Designing a minibinder for a lipocalin-like protein

A tyrosine on a surface loop, next to a cysteine, is the landmark of this site on a lipocalin-like domain-containing protein from Cytophagia. Around it lie strands bearing both nonpolar and charged side chains, a short helix and several acidic loop residues.

Target sequence: MVKWQLIEMAGNMSDVPPQKGEDMSWQEYYTLQPDSTFTKVRKTDKKMVASGRYAFVKIEDEQYVEFTYDSPNEIIGSCYAEAKETLRLVNGKMFGTWQACDGPGLTYERVTVNCEE

Starting binder, 87 residues: QVELSPEDRRQLAKVYRIFKKLEKLSVEELASNNAVIVKLIRIFAERVKIGKNAGESKKAEEDKRILARLFKYKRKIREILEERRKQ

Co-folded model of the target and the binder:
């Protein structure tokens, strides 16, 4: 099991500092299982959960994770016209691609899971 | 191809040509191309869906490759604009 925690939110304007930690508009993480399934959790004033399957893909010499959701839902952040997200993998971080079509810039970091809880 | 207008083809070709010289563009020129790239991203995202639904997997995979290039161009433009603001 691998957990990816949202650590930073950036806007489309470079003159606005990114939000981090408790200053972020929401909290969010992915949990990836060895059987190629995943769960995404977003916490605002309520907890939203979505799931699906993931695959690692290489496109144009860049490494990506492709998340395919079981159904359309409110926590998908994507430029795709489907229930799908593609995030770029670089140096132990995962970067959303939603920013390419004027969404927020989302950065995730791999988290070491240290407890049964 | 089936849904790509002549104007959209010209814009895509322009974007490919400009990519080699992004550092030479003004802030205004970068902003203008930024909007064109967003439009192209939306077009290609829809093309990927349509091709997939029609069982045209080779065409959908090629459109997905183009989409990934557009993501990269947007990222590069953002990096340049951020670098210029620090100066």
């Amino acid at each position: 099991m691998v957990k990816w925690q949202l650590i930073e939110m950036a806007g489309n304007m470079s003159d606005v500092p990114p939000q981090k930690g408790e200053d972020m508009s929401w909290q969010e993480y992915y949990t990836l299982q060895p059987d190629s399934t995943f769960t995404k959790v977003r916490k605002t004033d309520k907890k939203m959960v979505a799931s699906g399957r993931y695959a690692f893909v290489k496109i144009e010499d860049e490494q990506y994770v492709e998340f395919t959701y079981d159904s359309p839902n409110e926590i998908i952040g994507s430029c795709y016209a489907e229930a799908k997200e593609t995030l770029r993998l670089v140096n132990g971080k995962m970067f959303g691609t939603w920013q390419a079509c004027d969404g927020p810039g989302l950065t995730y970091e791999r988290v070491t899971v240290n407890c049964e809880e | 191809q089936v849904e790509l207008s002549p104007e959209d083809r010209r814009q895509l070709a322009k974007v490919y040509r400009i990519f080699k010289k992004l550092e030479k563009l003004s802030v205004e020129e970068l902003a203008s191309n930024n909007a064109v790239i967003v439009k192209l991203i939306r077009i290609f995202a829809e093309r990927v869906k349509i091709g997939k639904n029609a069982g045209e997997s080779k065409k959908a995979e090629e459109d997905k490759r183009i989409l990934a290039r557009l993501f990269k161009y947007k990222r590069k433009i953002r990096e340049i604009l951020e670098e210029r603001r620090k100066q």

The binder meets the site with its second and third helices. All structures and binding changes here are computational predictions, unconfirmed by measurement. Each variant is made from the best design so far and compared with it.

1. What happens with valine in place of the binder's Ile41, which rests against the target's Cys79 and Ala100 from the second helix? Predicted affinity falls. Valine keeps Cys79 but loses Ala100, probably because it is a carbon shorter, and new contacts elsewhere do not compensate.

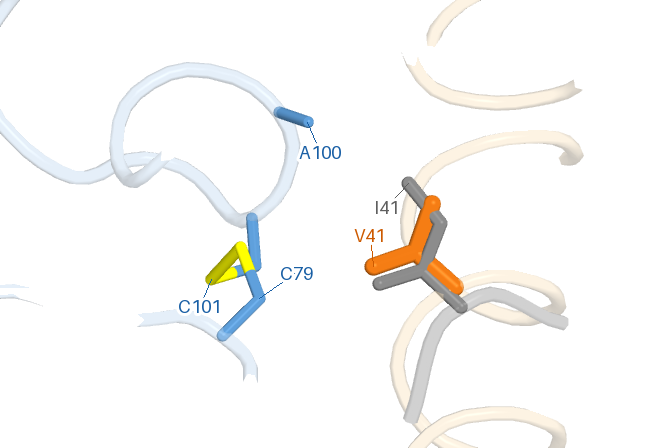
Valine in place of Ile41 near the target's Cys79, Ala100 and Cys101, with the old side chain gray, the new one orange and target residues blue. Throughout, dashed lines are the polar contacts of just the one model drawn; only those that persist from model to model count as bonds in the text.

2. How does proline fare in place of the same Ile41? It is strongly disfavored by the calculation, which finds no reliable bound arrangement. Proline lacks the backbone NH that a helix uses for hydrogen bonding, so it likely distorts the helix as well as giving up isoleucine's reach.

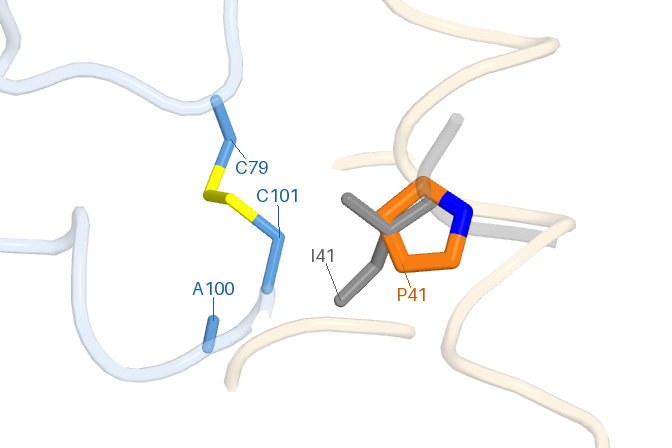
Proline in place of Ile41, laid onto the earlier design's pose beside the target's Cys79, Ala100 and Cys101.

3. On the third helix, the binder's Arg75 forms a salt bridge with the target's Glu62 while lying against the like-charged Arg88. What does valine do in its place? Predicted affinity falls sharply, and the model cannot place the binder with confidence. The salt bridge and long side chain seem to be worth more than any relief from repulsion.

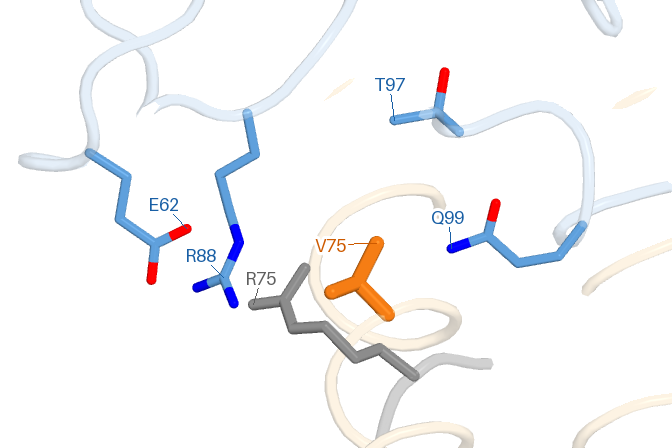
Valine in place of Arg75, with the target's Glu62, Arg88, Thr97 and Gln99.

4. The binder's Ala68, on the third helix, touches the target's Ile59. What follows with leucine in its place? The modelled interaction gets weaker. Leucine keeps Ile59 and adds the target's Tyr64 and Thr86, while the binder's Glu82 leaves the target's Ser14. The branched side chain may fit awkwardly, but the contacts alone do not explain the decline.

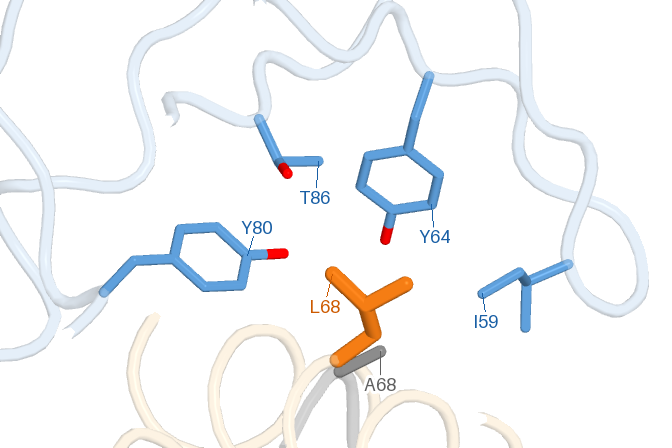
Leucine in place of Ala68, with the target's Ile59, Tyr64, Tyr80 and Thr86.

5. What about lysine in place of the binder's Glu82, which meets the target's Ser14 from late in the third helix? The calculation disfavors it heavily and leaves the complex uncertain. That small contact hardly explains so large an effect. Possibly the glutamate steadies its own helix by balancing nearby Arg78 and Arg85.

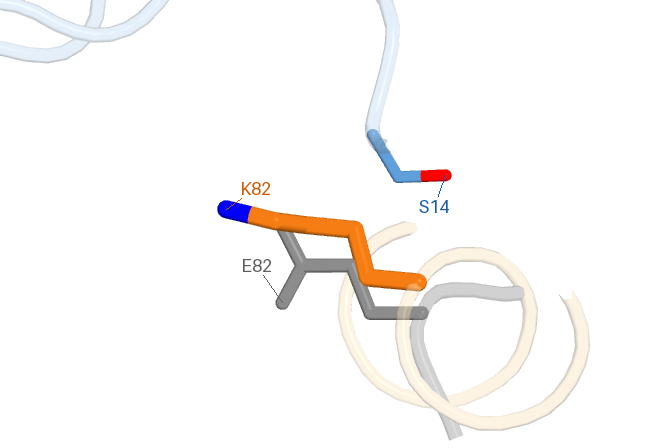
Lysine in place of the binder's Glu82, laid onto the earlier design's pose near the target's Ser14.

6. The binder's Arg69, on the third helix, makes a salt bridge with the target's loop residue Glu60. How does alanine in its place compare? Predicted affinity drops. Alanine makes no lasting contact with the target, and the missing charge pair is the likely cost, despite new contacts on the second helix.

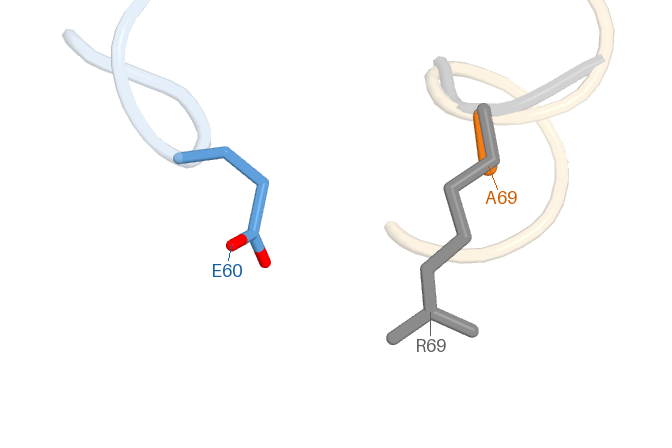
Alanine in place of Arg69, with the target's Glu60.

7. What is the effect of proline in place of the binder's Ala45, which sits against the target's Tyr80? The modelled interaction gets much weaker, with no dependable docking. A proline here probably kinks the second helix just where it passes the tyrosine's loop.

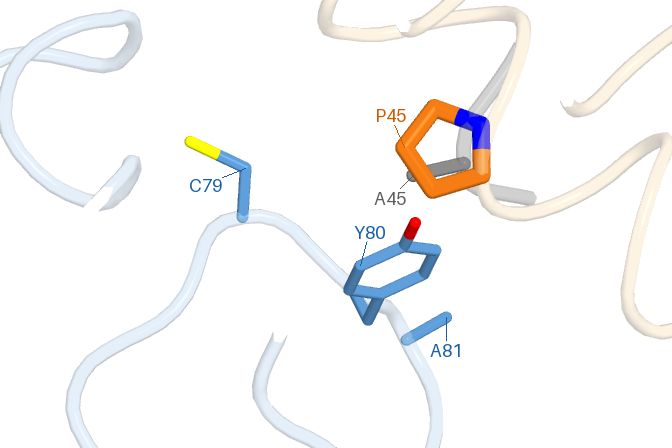
Proline in place of Ala45, with the target's Cys79, Tyr80 and Ala81.

8. The binder's Arg78, on the third helix, lies along the target's Gln99. What comes of aspartate in its place? Predicted affinity falls steeply, and the binder's position becomes doubtful. Aspartate is probably too short to cover the glutamine, and it brings negative charge to an already acidic site.

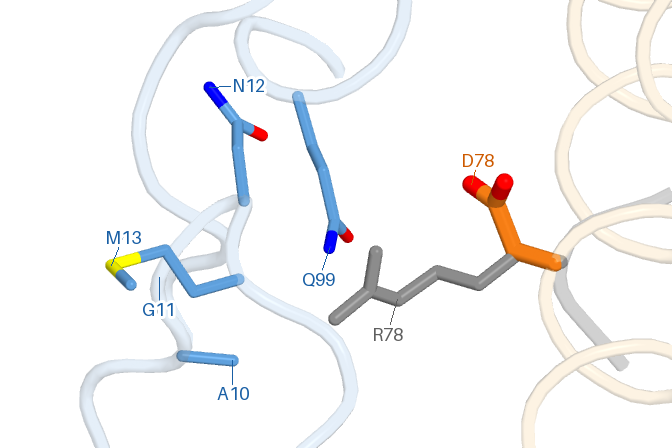
Aspartate in place of Arg78, with the target's Ala10, Gly11, Asn12, Met13 and Gln99.

9. On the second helix, the binder's Val38 touches the target's Cys101. What does threonine in its place bring? This variant is favored by the calculation and becomes the best design so far. Thr38 only grazes the target's Ala100, Cys101 and Asp102, but the binder's Arg42 gains a salt bridge with Asp102 and its Lys74 a hydrogen bond to the backbone of Ala100. A hydroxyl in place of a methyl may suit this polar edge and let the neighbors settle closer.

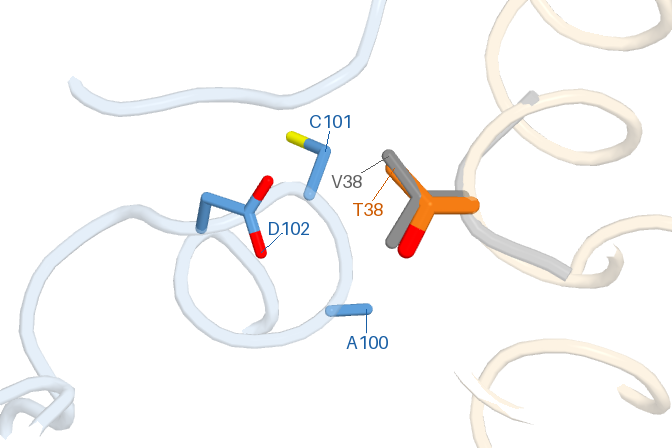
Threonine in place of Val38, with the target's Ala100, Cys101 and Asp102.

10. With Thr38 carried forward, what happens with glutamate in place of the binder's Ser32, a second-helix residue that stays clear of the target? Predicted affinity is about the same, and the mutation is not kept. Glutamate also stays clear, which likely explains the indifference, although the binder's Arg85 loses a hydrogen bond to the target's Ser14.

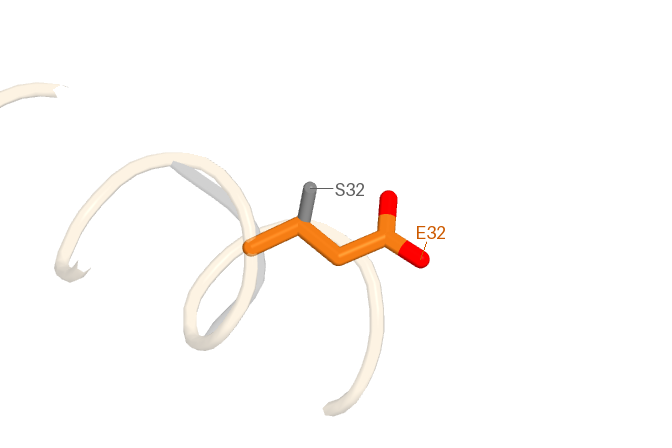
Glutamate in place of Ser32, with no target residue near enough to draw.

11. How does leucine do in place of the binder's Ile41, against the target's Cys79 and Ala100? The calculation strongly disfavors it and gives no trustworthy complex. Leucine has the same volume but branches farther from the backbone. Taken with valine and proline, this suggests that the spot needs both isoleucine's length and its shape.

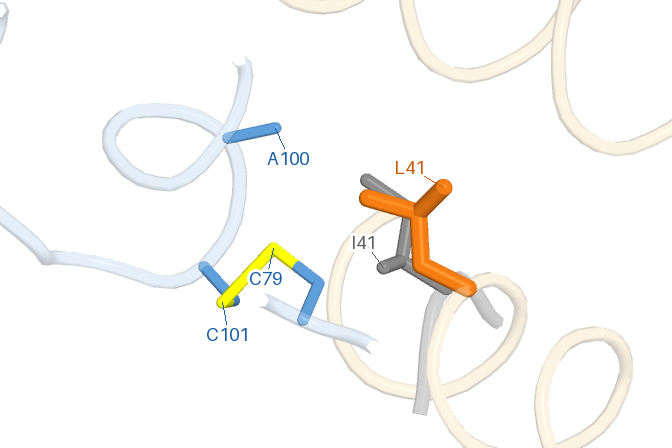
Leucine in place of Ile41, with the target's Cys79, Ala100 and Cys101.

12. On the third helix, the binder's Lys64 pairs with the target's Glu66 near Lys84, and its Phe71 covers the target's Cys79, Thr97 and Ala100. What happens with glutamate in place of Lys64 and tyrosine in place of Phe71? The modelled interaction gets far weaker. Glu64 pairs with Lys84 but sits near the like-charged Glu66, while Tyr71 loses Cys79. Repulsion or an ill-fitting hydroxyl could be responsible, and this variant cannot separate them.

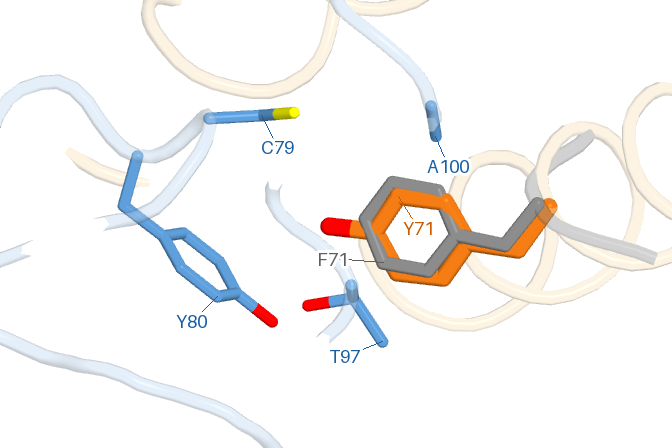
Tyrosine in place of Phe71, with the target's Cys79, Tyr80, Thr97 and Ala100.

13. What does aspartate do in place of the binder's Ala68, next to the target's Ile59? Predicted affinity falls a long way, and no convincing bound structure emerges. A carboxylate pressed against this largely nonpolar patch would shed water without gaining a charged partner, a plausible source of the penalty.

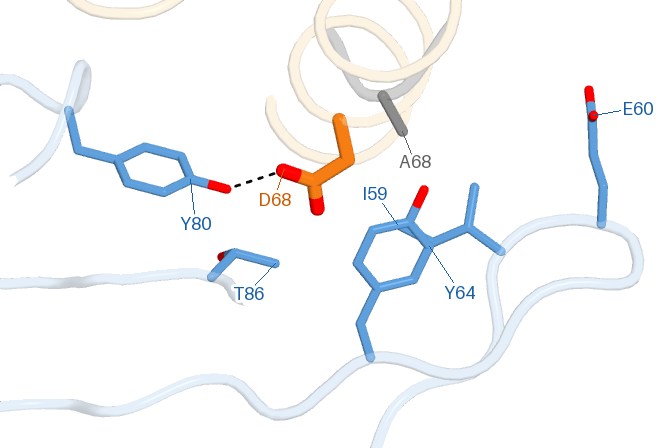
Aspartate in place of Ala68, with the target's Ile59, Glu60, Tyr64, Tyr80 and Thr86.

14. And phenylalanine in place of that same Ala68? Predicted affinity rises, making this the best design so far. The ring keeps the target's Ile59 and reaches Tyr64, Tyr80 and Thr86. The binder's Val48 and Lys64 also meet Tyr80, though its Ile41 leaves Cys79 and its Lys52 loses a salt bridge with the target's Glu82. A flat aromatic ring seems to fit among the tyrosines better than branched leucine or charged aspartate.

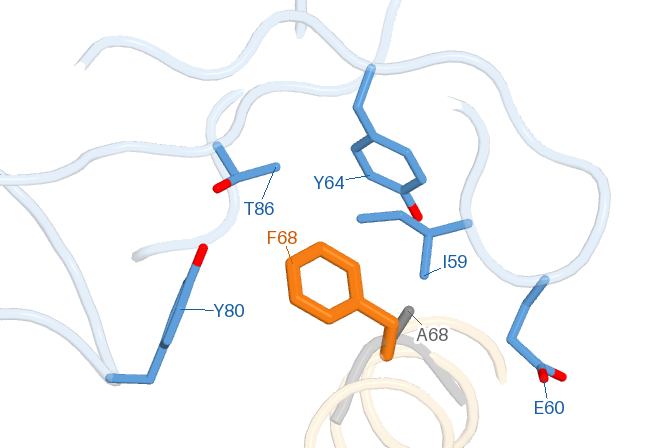
Phenylalanine in place of Ala68, with the target's Ile59, Glu60, Tyr64, Tyr80 and Thr86.

15. The binder now carries Thr38 and Phe68. What follows with isoleucine in place of Phe68 and leucine in place of Arg75, the partner of the target's Glu62? The pair is heavily disfavored by the calculation. Ile68 holds the target's Ile59, Tyr64 and Thr86 but not Tyr80, and Leu75 trades the salt bridge for contact with Thr97, Gln99 and Ala100. Both mutations echo earlier setbacks at these positions, so either may contribute.

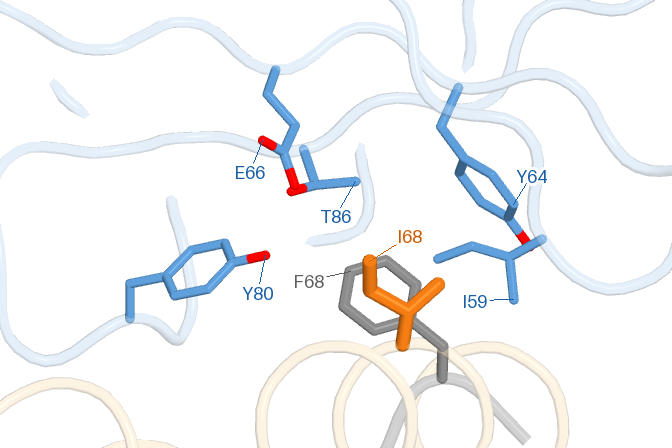
Isoleucine in place of Phe68, with the target's Ile59, Tyr64, Glu66, Tyr80 and Thr86.

16. The binder's Arg69 leans on the target's Glu60 and pairs with its charge, while its Arg78 lies along Gln99 and hydrogen-bonds to it. How do tyrosine in place of Arg69 and lysine in place of Arg78 fare? The modelled interaction gets weaker. Tyr69 touches Glu60 without a salt bridge, and Lys78 keeps the hydrogen bond but loses the close packing. Each does only part of arginine's job, and either shortfall could matter.

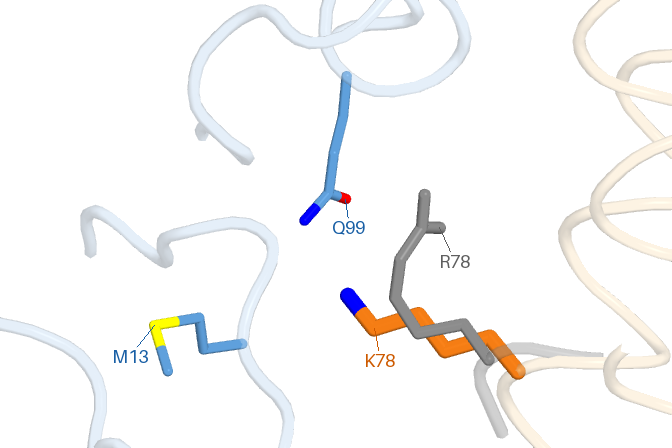
Lysine in place of Arg78, with the target's Met13 and Gln99.

17. On the second helix, the binder's Lys49 now just brushes the target's Tyr80. What does tyrosine in its place change? Predicted affinity holds roughly steady, and the mutation is left behind. Tyr49 meets the target's Ala81 and Glu82, and the binder's Ile41 and Lys52 recover their earlier contacts, but its Val48 and Lys64 leave Tyr80. Gains and losses appear to cancel.

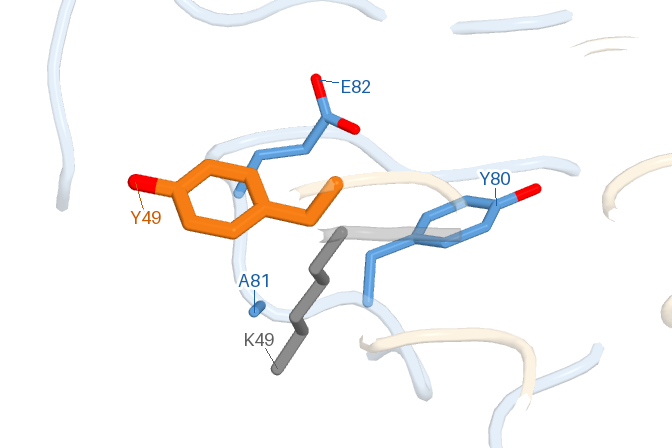
Tyrosine in place of Lys49, with the target's Tyr80, Ala81 and Glu82.

18. One turn past Lys49, the binder's Lys52 sits near the target's like-charged Lys84. What happens with threonine in place of Lys49 and glutamate in place of Lys52? The modelled interaction gets stronger, and both mutations are kept. Thr49 rests on the target's Glu82, and Glu52 forms a salt bridge with Lys84. The binder's Asn53 gains a hydrogen bond to that Glu82 and its Ile41 regains Cys79, while its Lys64 and Phe68 leave Tyr80. Turning repulsion into attraction is a plausible reason, though neither mutation is tested alone.

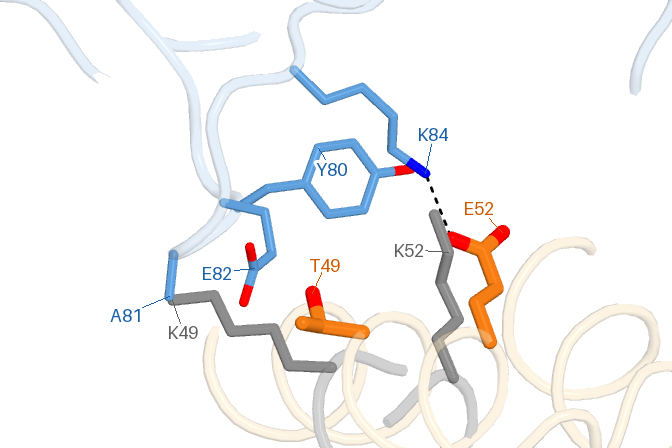
Threonine in place of Lys49 and glutamate in place of Lys52, with the target's Tyr80, Ala81, Glu82 and Lys84.

That variant, carrying Thr38, Thr49, Glu52 and Phe68, is the best overall. Its predicted affinity is far above that of the starting design, and its interface is modelled with confidence.

Final binder: QVELSPEDRRQLAKVYRIFKKLEKLSVEELASNNAVITKLIRIFAERVTIGENAGESKKAEEDKRILFRLFKYKRKIREILEERRKQ

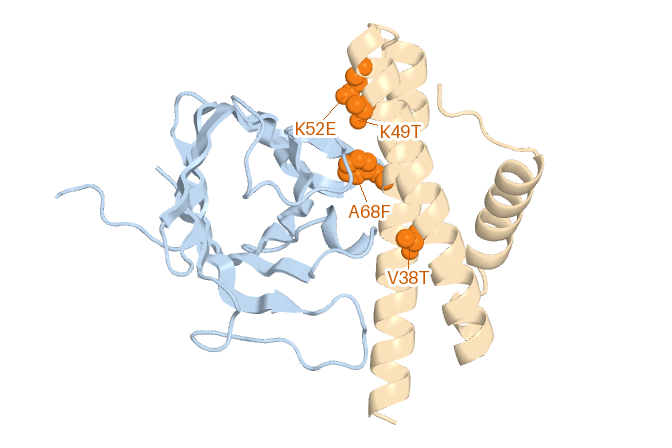
The whole final complex, with the target pale blue, the binder pale orange and the side chains that differ from the start as orange spheres.

For this target, the predictions favor a closely fitted nonpolar center. They prefer isoleucine at binder position 41, against the target's Cys79 and Ala100, and phenylalanine at 68, over Ile59, Tyr64 and Thr86. The binder's Phe71 also covers Cys79 and Ala100, and its Val48 and Leu67 hold the target's Tyr80, although none of these is tested alone.

Around that center, the predictions favor long, matched polar side chains: arginine at binder positions 69, 75 and 78, facing the target's Glu60, Glu62 and Gln99. Threonine suits position 38, near the target's Asp102, and Thr49 with Glu52 suits the stretch around the target's Glu82 and Lys84.

They disfavor proline at binder positions 41 and 45, valine or leucine at 41, leucine or aspartate at 68, short replacements for those arginines, and lysine at 82. Extra contacts alone do not ensure higher predicted affinity, since shape and charge must also match.